# An antibody Fv against a Flammeovirga pectinis acyltransferase

The starting design was an antibody Fv set against the loops of an acyltransferase sequence from Flammeovirga pectinis.

Target sequence: MYISMFLKEEKQKFIGIGSIIVSREYISIGKGTHVAEYTVIRDQDHLISDLNKFHTKPIIIKENVWICNKVSILKGTTINSNSILGAHAVVNKDIPANSLAVGIPVEIK

Starting design: VH: QVQLQESGPGLVKPSETLSLTCAVSGHSISNFALDGWIRQPPGRGLEWIGSIFNRGLTFTNPSLKSRATISVDTSKNQFSLKLNSVTAADTAVYYCARGGVGGFWFLYWGQGTLVTVSS VL: DIQLTQSPSFLSASVGDRVTIICRASQGIFDTLAWYQQKPGKAPKLLIYAADNLQSGVPSRFSGSGSGTEFTLTISSLQPEDFATYYCQQALDIDVTFGQGTKVEIK

The two are predicted to dock like this:
Amino acid sequence: MYISMFLKEEKQKFIGIGSIIVSREYISIGKGTHVAEYTVIRDQDHLISDLNKFHTKPIIIKENVWICNKVSILKGTTINSNSILGAHAVVNKDIPANSLAVGIPVEIK
Amino acid sequence: QVQLQESGPGLVKPSETLSLTCAVSGHSISNFALDGWIRQPPGRGLEWIGSIFNRGLTFTNPSLKSRATISVDTSKNQFSLKLNSVTAADTAVYYCARGGVGGFWFLYWGQGTLVTVSS
Amino acid sequence: DIQLTQSPSFLSASVGDRVTIICRASQGIFDTLAWYQQKPGKAPKLLIYAADNLQSGVPSRFSGSGSGTEFTLTISSLQPEDFATYYCQQALDIDVTFGQGTKVEIK
């Protein structure tokens, strides 16, 4: 599913062109968060034991998060308020508030 | 259109502190800002000094050995550079710049200001 | 830190020529590379971001390619206004680094 939304107000979510959000359980995106282009947010992964089935864990993206281009946000992660995710980052763990995370997999800077 | 303008003294004495301010004007299409300082010694290449996110998270070039301090005043739409203990090697054109939203590249640039370090 | 080496450091070409500039990174940076043009006495101008994305308002004769450790800026048909110095910049990490620059002179 491809979603593109315009800001109506300063606190609206922003999802850039080509970004993909695939929810099988639960994904939330807080107010003021900006998702730049070609980012993937998926709350599921295939079960290794049965590729027709999924393991799901919620993704929580809090307020005022800045997500750069081509970020991958994996299942079961919480991205806390005011954090920044650098381009091409692969987010496989919780990100503290007010921090910068970059790399594959991410490291907190 | 976002516009940046550097201001500050063009001449600084050795061992003193170089101080610059960048005024940002124009319409911002994003609530997020990555603001940076880049310098260029005469006839030389570009050197990143440091960057600040508009919420105050700051990073500086390790080669400057913590001599650089960058701050932001969001109420004035300004950000600043202080570079301590300057020498002739710090003579350069200093640019302020603002990034785009997709990554850590700089989309908008000031015109640059020459700072000369001389007795 | 990530070092960027441009080649050539200097080139001379005629109007209409195809010009190719290479930037090599000391480690893999995926596509997190930008190209800038700087004319004498002017600030740098962003041309290409994320290796191959043309910035709005930049002429289509400019293109970028590459990933990993080797990147290319191409000017398909050099124009008189393309006389400038070109810089690459890595954007994988917040610790931004620039290549040393490539000066393009018109014959």

Numbering runs sequentially along each chain, without an antibody numbering scheme. Heavy-chain Phe32, Leu34 and Phe53 gathered around target Trp66, while CDR-H3 hydrogen-bonded through its backbone to target Trp66 and Asn69. Light-chain Asp31 and Asp93 formed salt bridges with target Lys70 and Lys109, respectively. All structures and outcomes here were computed, and none was tested experimentally.

## 1. Heavy-chain 32 and 101, light-chain 53

This variant changed heavy-chain phenylalanine 32 to histidine, heavy-chain valine 101 to serine and light-chain asparagine 53 to arginine. Its predicted interface was likely better than the starting design's, making it the running best.

In CDR-H1, phenylalanine had lain against target His34 and Asn64 through Trp66; histidine kept the His34 contact and hydrogen-bonded to the target's Gly32 backbone. In CDR-H3, serine replaced valine's packing against target His34 with a hydrogen bond. In CDR-L2, arginine formed a salt bridge with target Glu37, where asparagine had made no lasting contact. Each edit offered plausible polar pairing, but their contributions could not be separated.

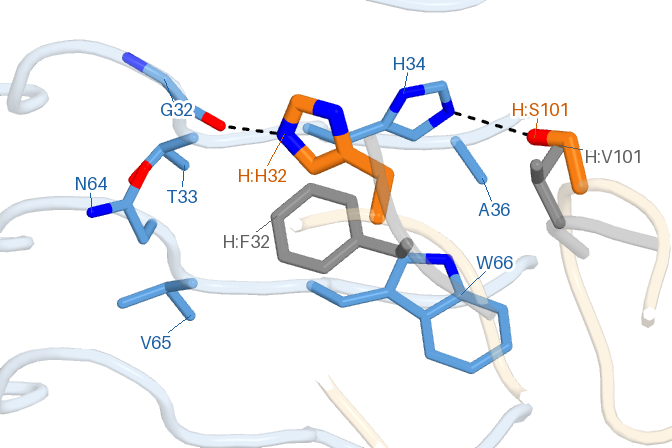
Heavy-chain phenylalanine 32 to histidine and valine 101 to serine near target Gly32, His34 and Trp66, with old side chains gray, new ones orange and target residues blue. Throughout, dashed lines are the polar contacts of just the one model drawn; a bond that most other predictions lack is treated as absent in the text.

## 2. Heavy-chain 104

Changing heavy-chain phenylalanine 104 to tryptophan, in CDR-H3, was predicted to be unfavorable. Phenylalanine had rested on target Trp66, Cys68, Ile84 and Gly86. The larger ring reached target Leu100 but left Trp66, and the light-chain Arg53 salt bridge disappeared, suggesting that extra bulk disturbed the fit.

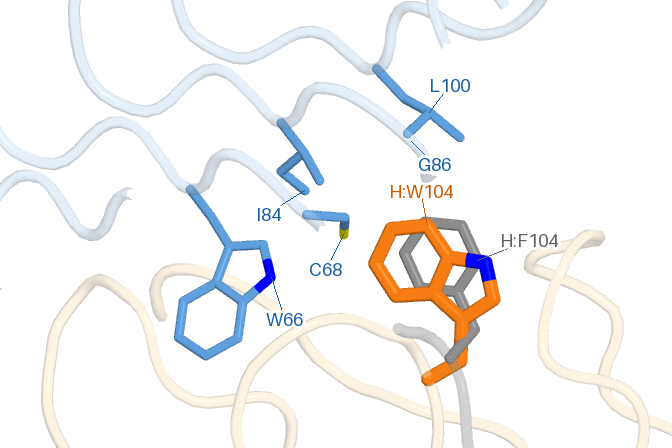
Heavy-chain phenylalanine 104 to tryptophan, with target Trp66, Cys68, Ile84 and Leu100.

## 3. Heavy-chain 30

With heavy-chain serine 30 changed to isoleucine, the binder was predicted to bind more tightly, and this became the running best. Neither residue held a steady target contact in this comparison. Nearby in CDR-H1, Asn31 took over from His32 in bonding to the target's Gly32 backbone, while heavy-chain Ser101 gained a backbone hydrogen bond to target Trp66. The benefit may have come indirectly, through loop shape.

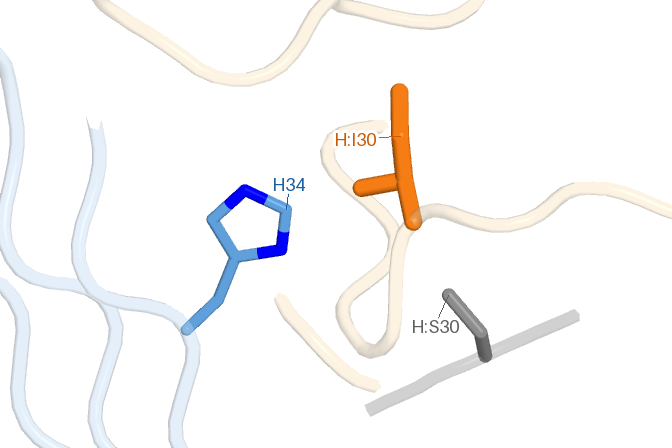
Heavy-chain serine 30 to isoleucine near target His34, with the old binder laid onto the new pose.

## 4. Heavy-chain 101

Changing heavy-chain serine 101 to aspartate gave a predicted interface likely equal to that of the running best, which was retained. Aspartate still lay against target His34 and hydrogen-bonded to it, but lacked serine's backbone bond to target Trp66. One bond may have offset the other.

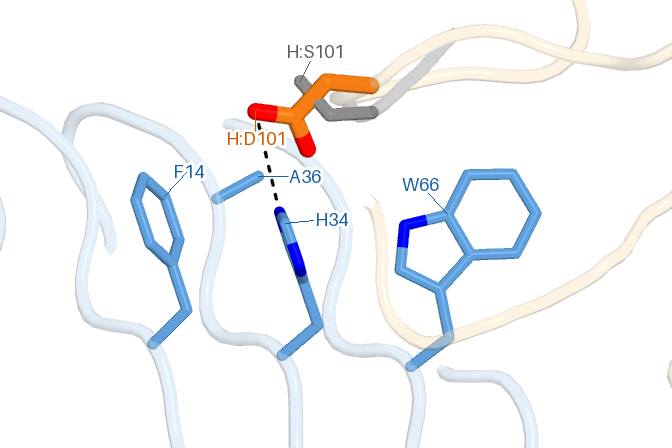
Heavy-chain serine 101 to aspartate, with target His34 and Trp66.

## 5. Heavy-chain 53, 57 and 103

Three heavy-chain edits came together: phenylalanine 53 to glycine, leucine 57 to proline and glycine 103 to lysine. The prediction was strongly unfavorable, and no reliable binding arrangement emerged.

In CDR-H2, Phe53 had covered target Trp66, Asn82 and Ile84, and Leu57 had met target Asn98 and Ser99. In CDR-H3, Gly103 had grazed target Trp66 and Cys68. Removing a ring, constraining the backbone or inserting a long charged side chain could each have been responsible.

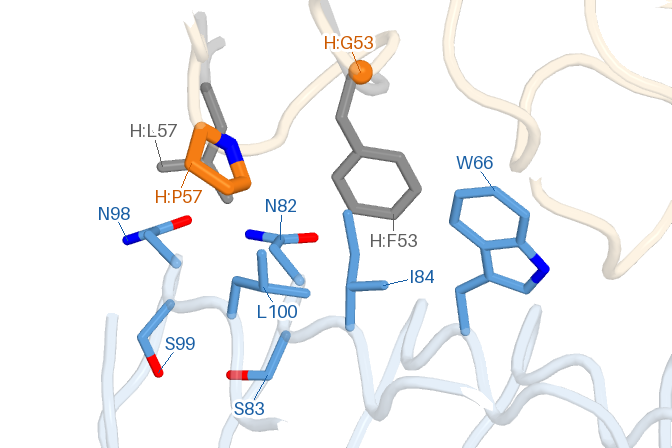
Heavy-chain leucine 57 to proline and phenylalanine 53 to glycine, with target Trp66, Ile84, Asn98 and Ser99.

## 6. Light-chain 49

With light-chain tyrosine 49 changed to phenylalanine, the modelled binder appeared to bind about as tightly, and the edit was not kept. This framework tyrosine had only brushed target Glu37, and phenylalanine made no lasting contact. The hydroxyl seemed dispensable.

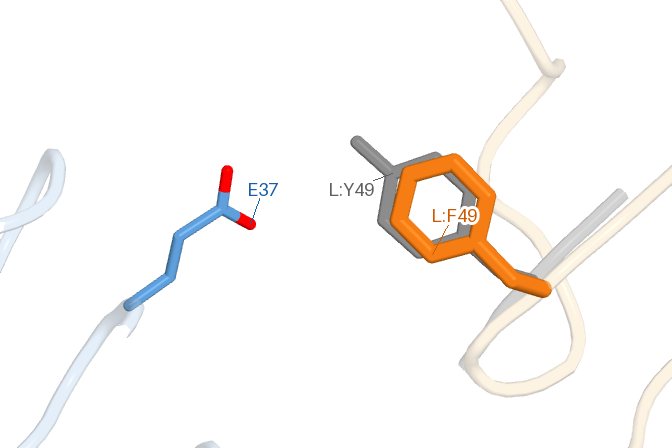
Light-chain tyrosine 49 to phenylalanine beside target Glu37.

## 7. Heavy-chain 103

Changing heavy-chain glycine 103 to serine gave a predicted interface likely better than that of the running best, and it was carried forward. Serine stayed in faint contact with target Trp66 and Cys68 and also grazed Ala87. Farther away, heavy-chain Asn31 gained hydrogen bonds to target Thr33 and His34, although heavy-chain Phe104 left target Gly86. Serine is less flexible than glycine and may have steadied CDR-H3; its own contacts explained little.

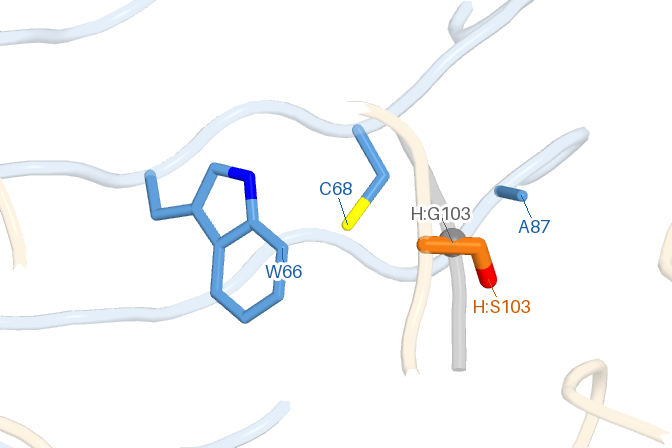
Heavy-chain glycine 103 to serine, with target Trp66, Cys68 and Ala87.

## 8. Heavy-chain 59

Changing heavy-chain phenylalanine 59 to alanine, in CDR-H2, was unfavorable in the prediction. The ring had covered target Ile84 and Leu100, and alanine reached neither. Heavy-chain Leu57 picked up the Leu100 contact, but apparently could not replace the lost hydrophobic packing.

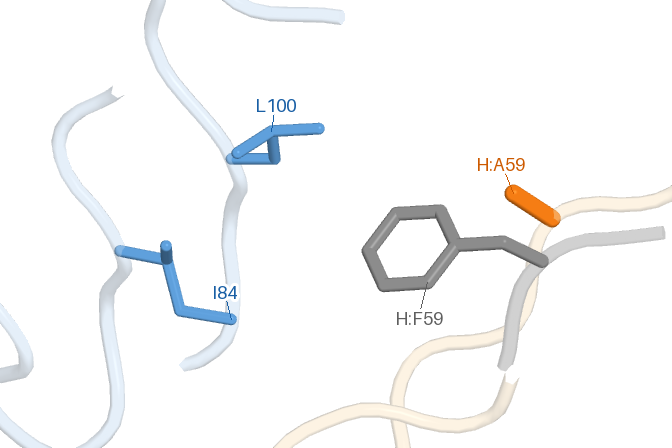
Heavy-chain phenylalanine 59 to alanine, with target Ile84 and Leu100.

## 9. Heavy-chain 57

With heavy-chain leucine 57 changed to tyrosine, the binder was predicted to bind far less tightly. Tyrosine kept leucine's contacts with target Asn98 and Ser99 and added a hydrogen bond to the Asn98 backbone. However, the binder shifted, and heavy-chain Asn31 lost its bonds to the backbone of target Gln12 and Gly32. Accommodating the ring probably cost more than the local bond returned.

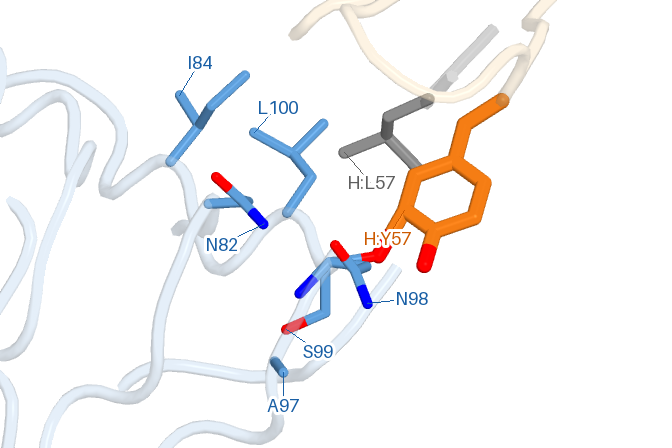
Heavy-chain leucine 57 to tyrosine, with target Asn98, Ser99 and Leu100.

## 10. Heavy-chain 53

Changing heavy-chain phenylalanine 53 to histidine gave a predicted interface likely worse than that of the running best. Histidine still met target Trp66 and Ile84 but no longer Asn82, and heavy-chain Asn31 lost its bonds to target Gly32 and Thr33. A smaller, more polar ring probably suited this largely hydrophobic patch less well.

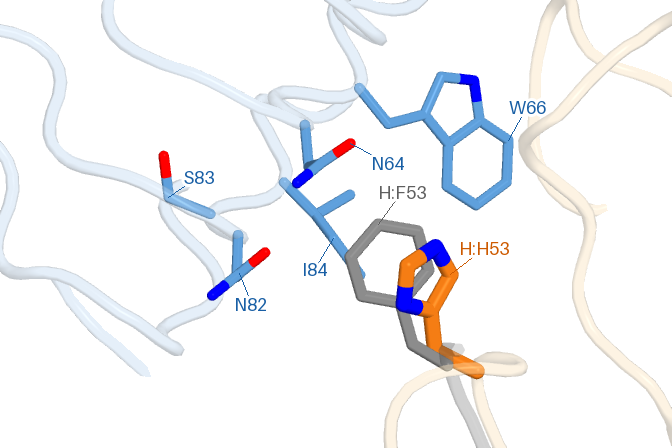
Heavy-chain phenylalanine 53 to histidine, with target Trp66, Asn82 and Ile84.

## 11. Heavy-chain 104

Changing heavy-chain phenylalanine 104 to isoleucine was predicted to be highly unfavorable, leaving the binder's placement uncertain. In the running best, the ring lay against target Trp66 and Ile84. Taken with the tryptophan variant, this suggested that the site needed a flat ring of phenylalanine's size, beyond mere hydrophobicity.

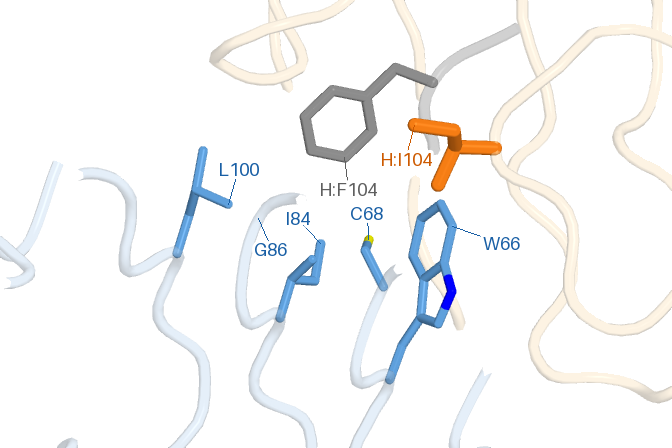
Heavy-chain phenylalanine 104 to isoleucine near target Trp66 and Ile84, with the variant laid onto the earlier design's pose.

## 12. Heavy-chain 34 and 53, light-chain 30

With heavy-chain leucine 34 changed to tryptophan, heavy-chain phenylalanine 53 to tyrosine and light-chain phenylalanine 30 to tyrosine, the modelled binder appeared to bind less tightly.

In CDR-H1, tryptophan added target Ile84 to leucine's Trp66 contact. Heavy-chain Tyr53 preserved its packing and hydrogen-bonded to the backbone of target Asn64 and Trp66. In CDR-L1, tyrosine kept target His88 but lost target Ile104. Heavy-chain Asn31 also lost bonds to target Gly32, Thr33 and His34. These losses may have outweighed the gains, though no single edit could be blamed.

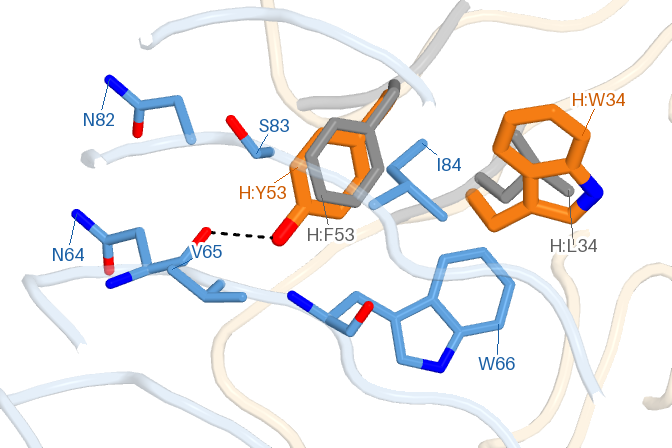
Heavy-chain phenylalanine 53 to tyrosine and leucine 34 to tryptophan, with target Asn64, Trp66 and Ile84.

## 13. Heavy-chain 29

Changing heavy-chain isoleucine 29 to serine gave a predicted interface likely equal to that of the running best, which stood. This CDR-H1 isoleucine had only skimmed target His34, and serine made no steady contact. Heavy-chain Ile30 and Asn31 lost contacts with target His34 at no evident cost.

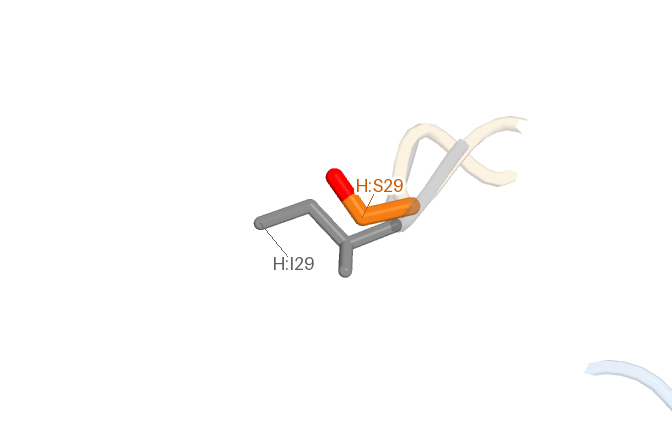
Heavy-chain isoleucine 29 to serine, with no target residue near enough to draw.

## 14. Heavy-chain 101

Changing heavy-chain serine 101 to histidine was strongly unfavorable in the prediction. Serine's contacts with target His34 and Trp66 gave way to a backbone hydrogen bond with target Asn69, and heavy-chain Asn31 parted from target Gly32. Since valine, serine and aspartate had all fitted beside target His34, the ring was probably too bulky.

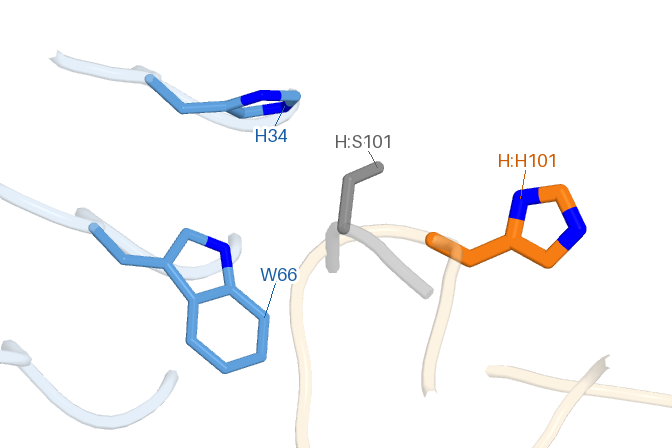
Heavy-chain serine 101 to histidine, with target His34 and Trp66.

## 15. Heavy-chain 27

With heavy-chain histidine 27 changed to asparagine, the binder was predicted to bind about as tightly, and the edit was not adopted. Neither side chain steadily engaged the target from this CDR-H1 position, consistent with a peripheral role.

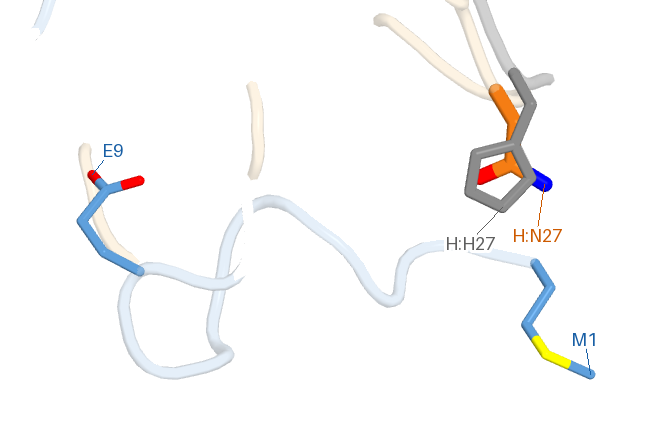
Heavy-chain histidine 27 to asparagine, with target Met1 and Glu9.

## 16. Heavy-chain 32, 57 and 102

This variant changed heavy-chain histidine 32 to asparagine, leucine 57 to arginine and glycine 102 to serine. Its predicted interface was likely far worse than that of the running best.

Asparagine gave up histidine's packing on target His34 and Trp66, instead touching target Asn64 and bonding to the target's Gly32 backbone. Arginine left target Asn98 and Ser99 for the backbone of target Lys109. In CDR-H3, serine kept glycine's backbone bond to target Asn69 and added packing there. Heavy-chain Asn31 again lost bonds to target Gly32 and Thr33. The new polar contacts seemed poor compensation, but the edits were not isolated.

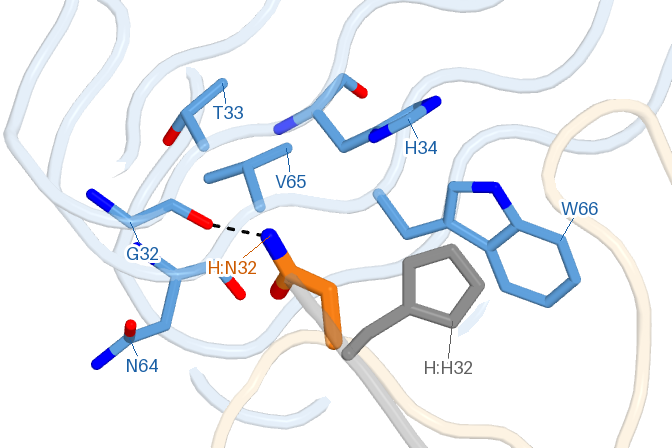
Heavy-chain histidine 32 to asparagine, with target Gly32, His34, Asn64 and Trp66.

## The overall best design

Variant 7 was the overall best, predicted to be far better than the start, with a confidently modelled interface. It carried heavy-chain Ile30, His32, Ser101 and Ser103, and light-chain Arg53. Ile30 rested against target His34 in this model.

Final design: VH: QVQLQESGPGLVKPSETLSLTCAVSGHSIINHALDGWIRQPPGRGLEWIGSIFNRGLTFTNPSLKSRATISVDTSKNQFSLKLNSVTAADTAVYYCARGGSGSFWFLYWGQGTLVTVSS VL: DIQLTQSPSFLSASVGDRVTIICRASQGIFDTLAWYQQKPGKAPKLLIYAADRLQSGVPSRFSGSGSGTEFTLTISSLQPEDFATYYCQQALDIDVTFGQGTKVEIK

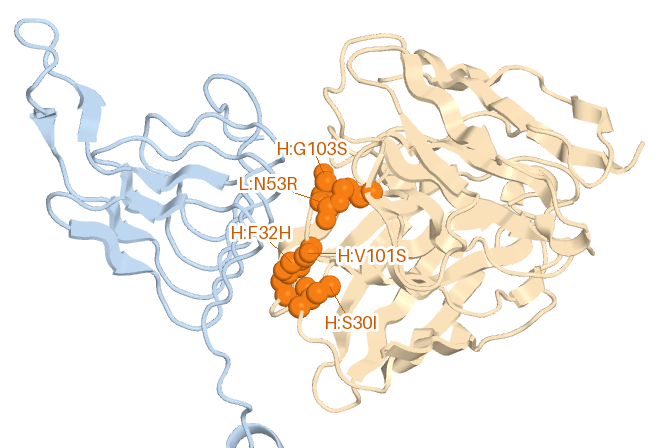
The whole final complex, with the target pale blue, the binder pale orange and side chains differing from the start as orange spheres.

## What the target wants from a binder

The predictions favored hydrophobic cover over target Trp66, Ile84 and Leu100, with phenylalanine at heavy-chain 53, 59 and 104. Heavy-chain Leu34 and light-chain Phe30 and Ile94 added packing, though none was tested alone. Elsewhere in the heavy chain, the models preferred leucine at 57, a compact residue such as serine or aspartate at 101, isoleucine over serine at 30, and serine over glycine at 103.

Polar contacts completed the modelled interface. Heavy-chain Asn31 bonded to the target's backbone, His32 lay against target His34 and Trp66, and Gly102 paired with the backbone of target Asn69. Light-chain Asp31, Arg53 and Asp93 supplied charges opposite target Lys70, Glu37 and Lys109, respectively.

The predictions argued against replacing the three heavy-chain phenylalanines with the residues tried, and against tyrosine at heavy-chain 57 or histidine at 101. They also cautioned against gaining a local hydrogen bond at the expense of the heavy-chain Asn31 network, whose erosion accompanied many of the poorer variants.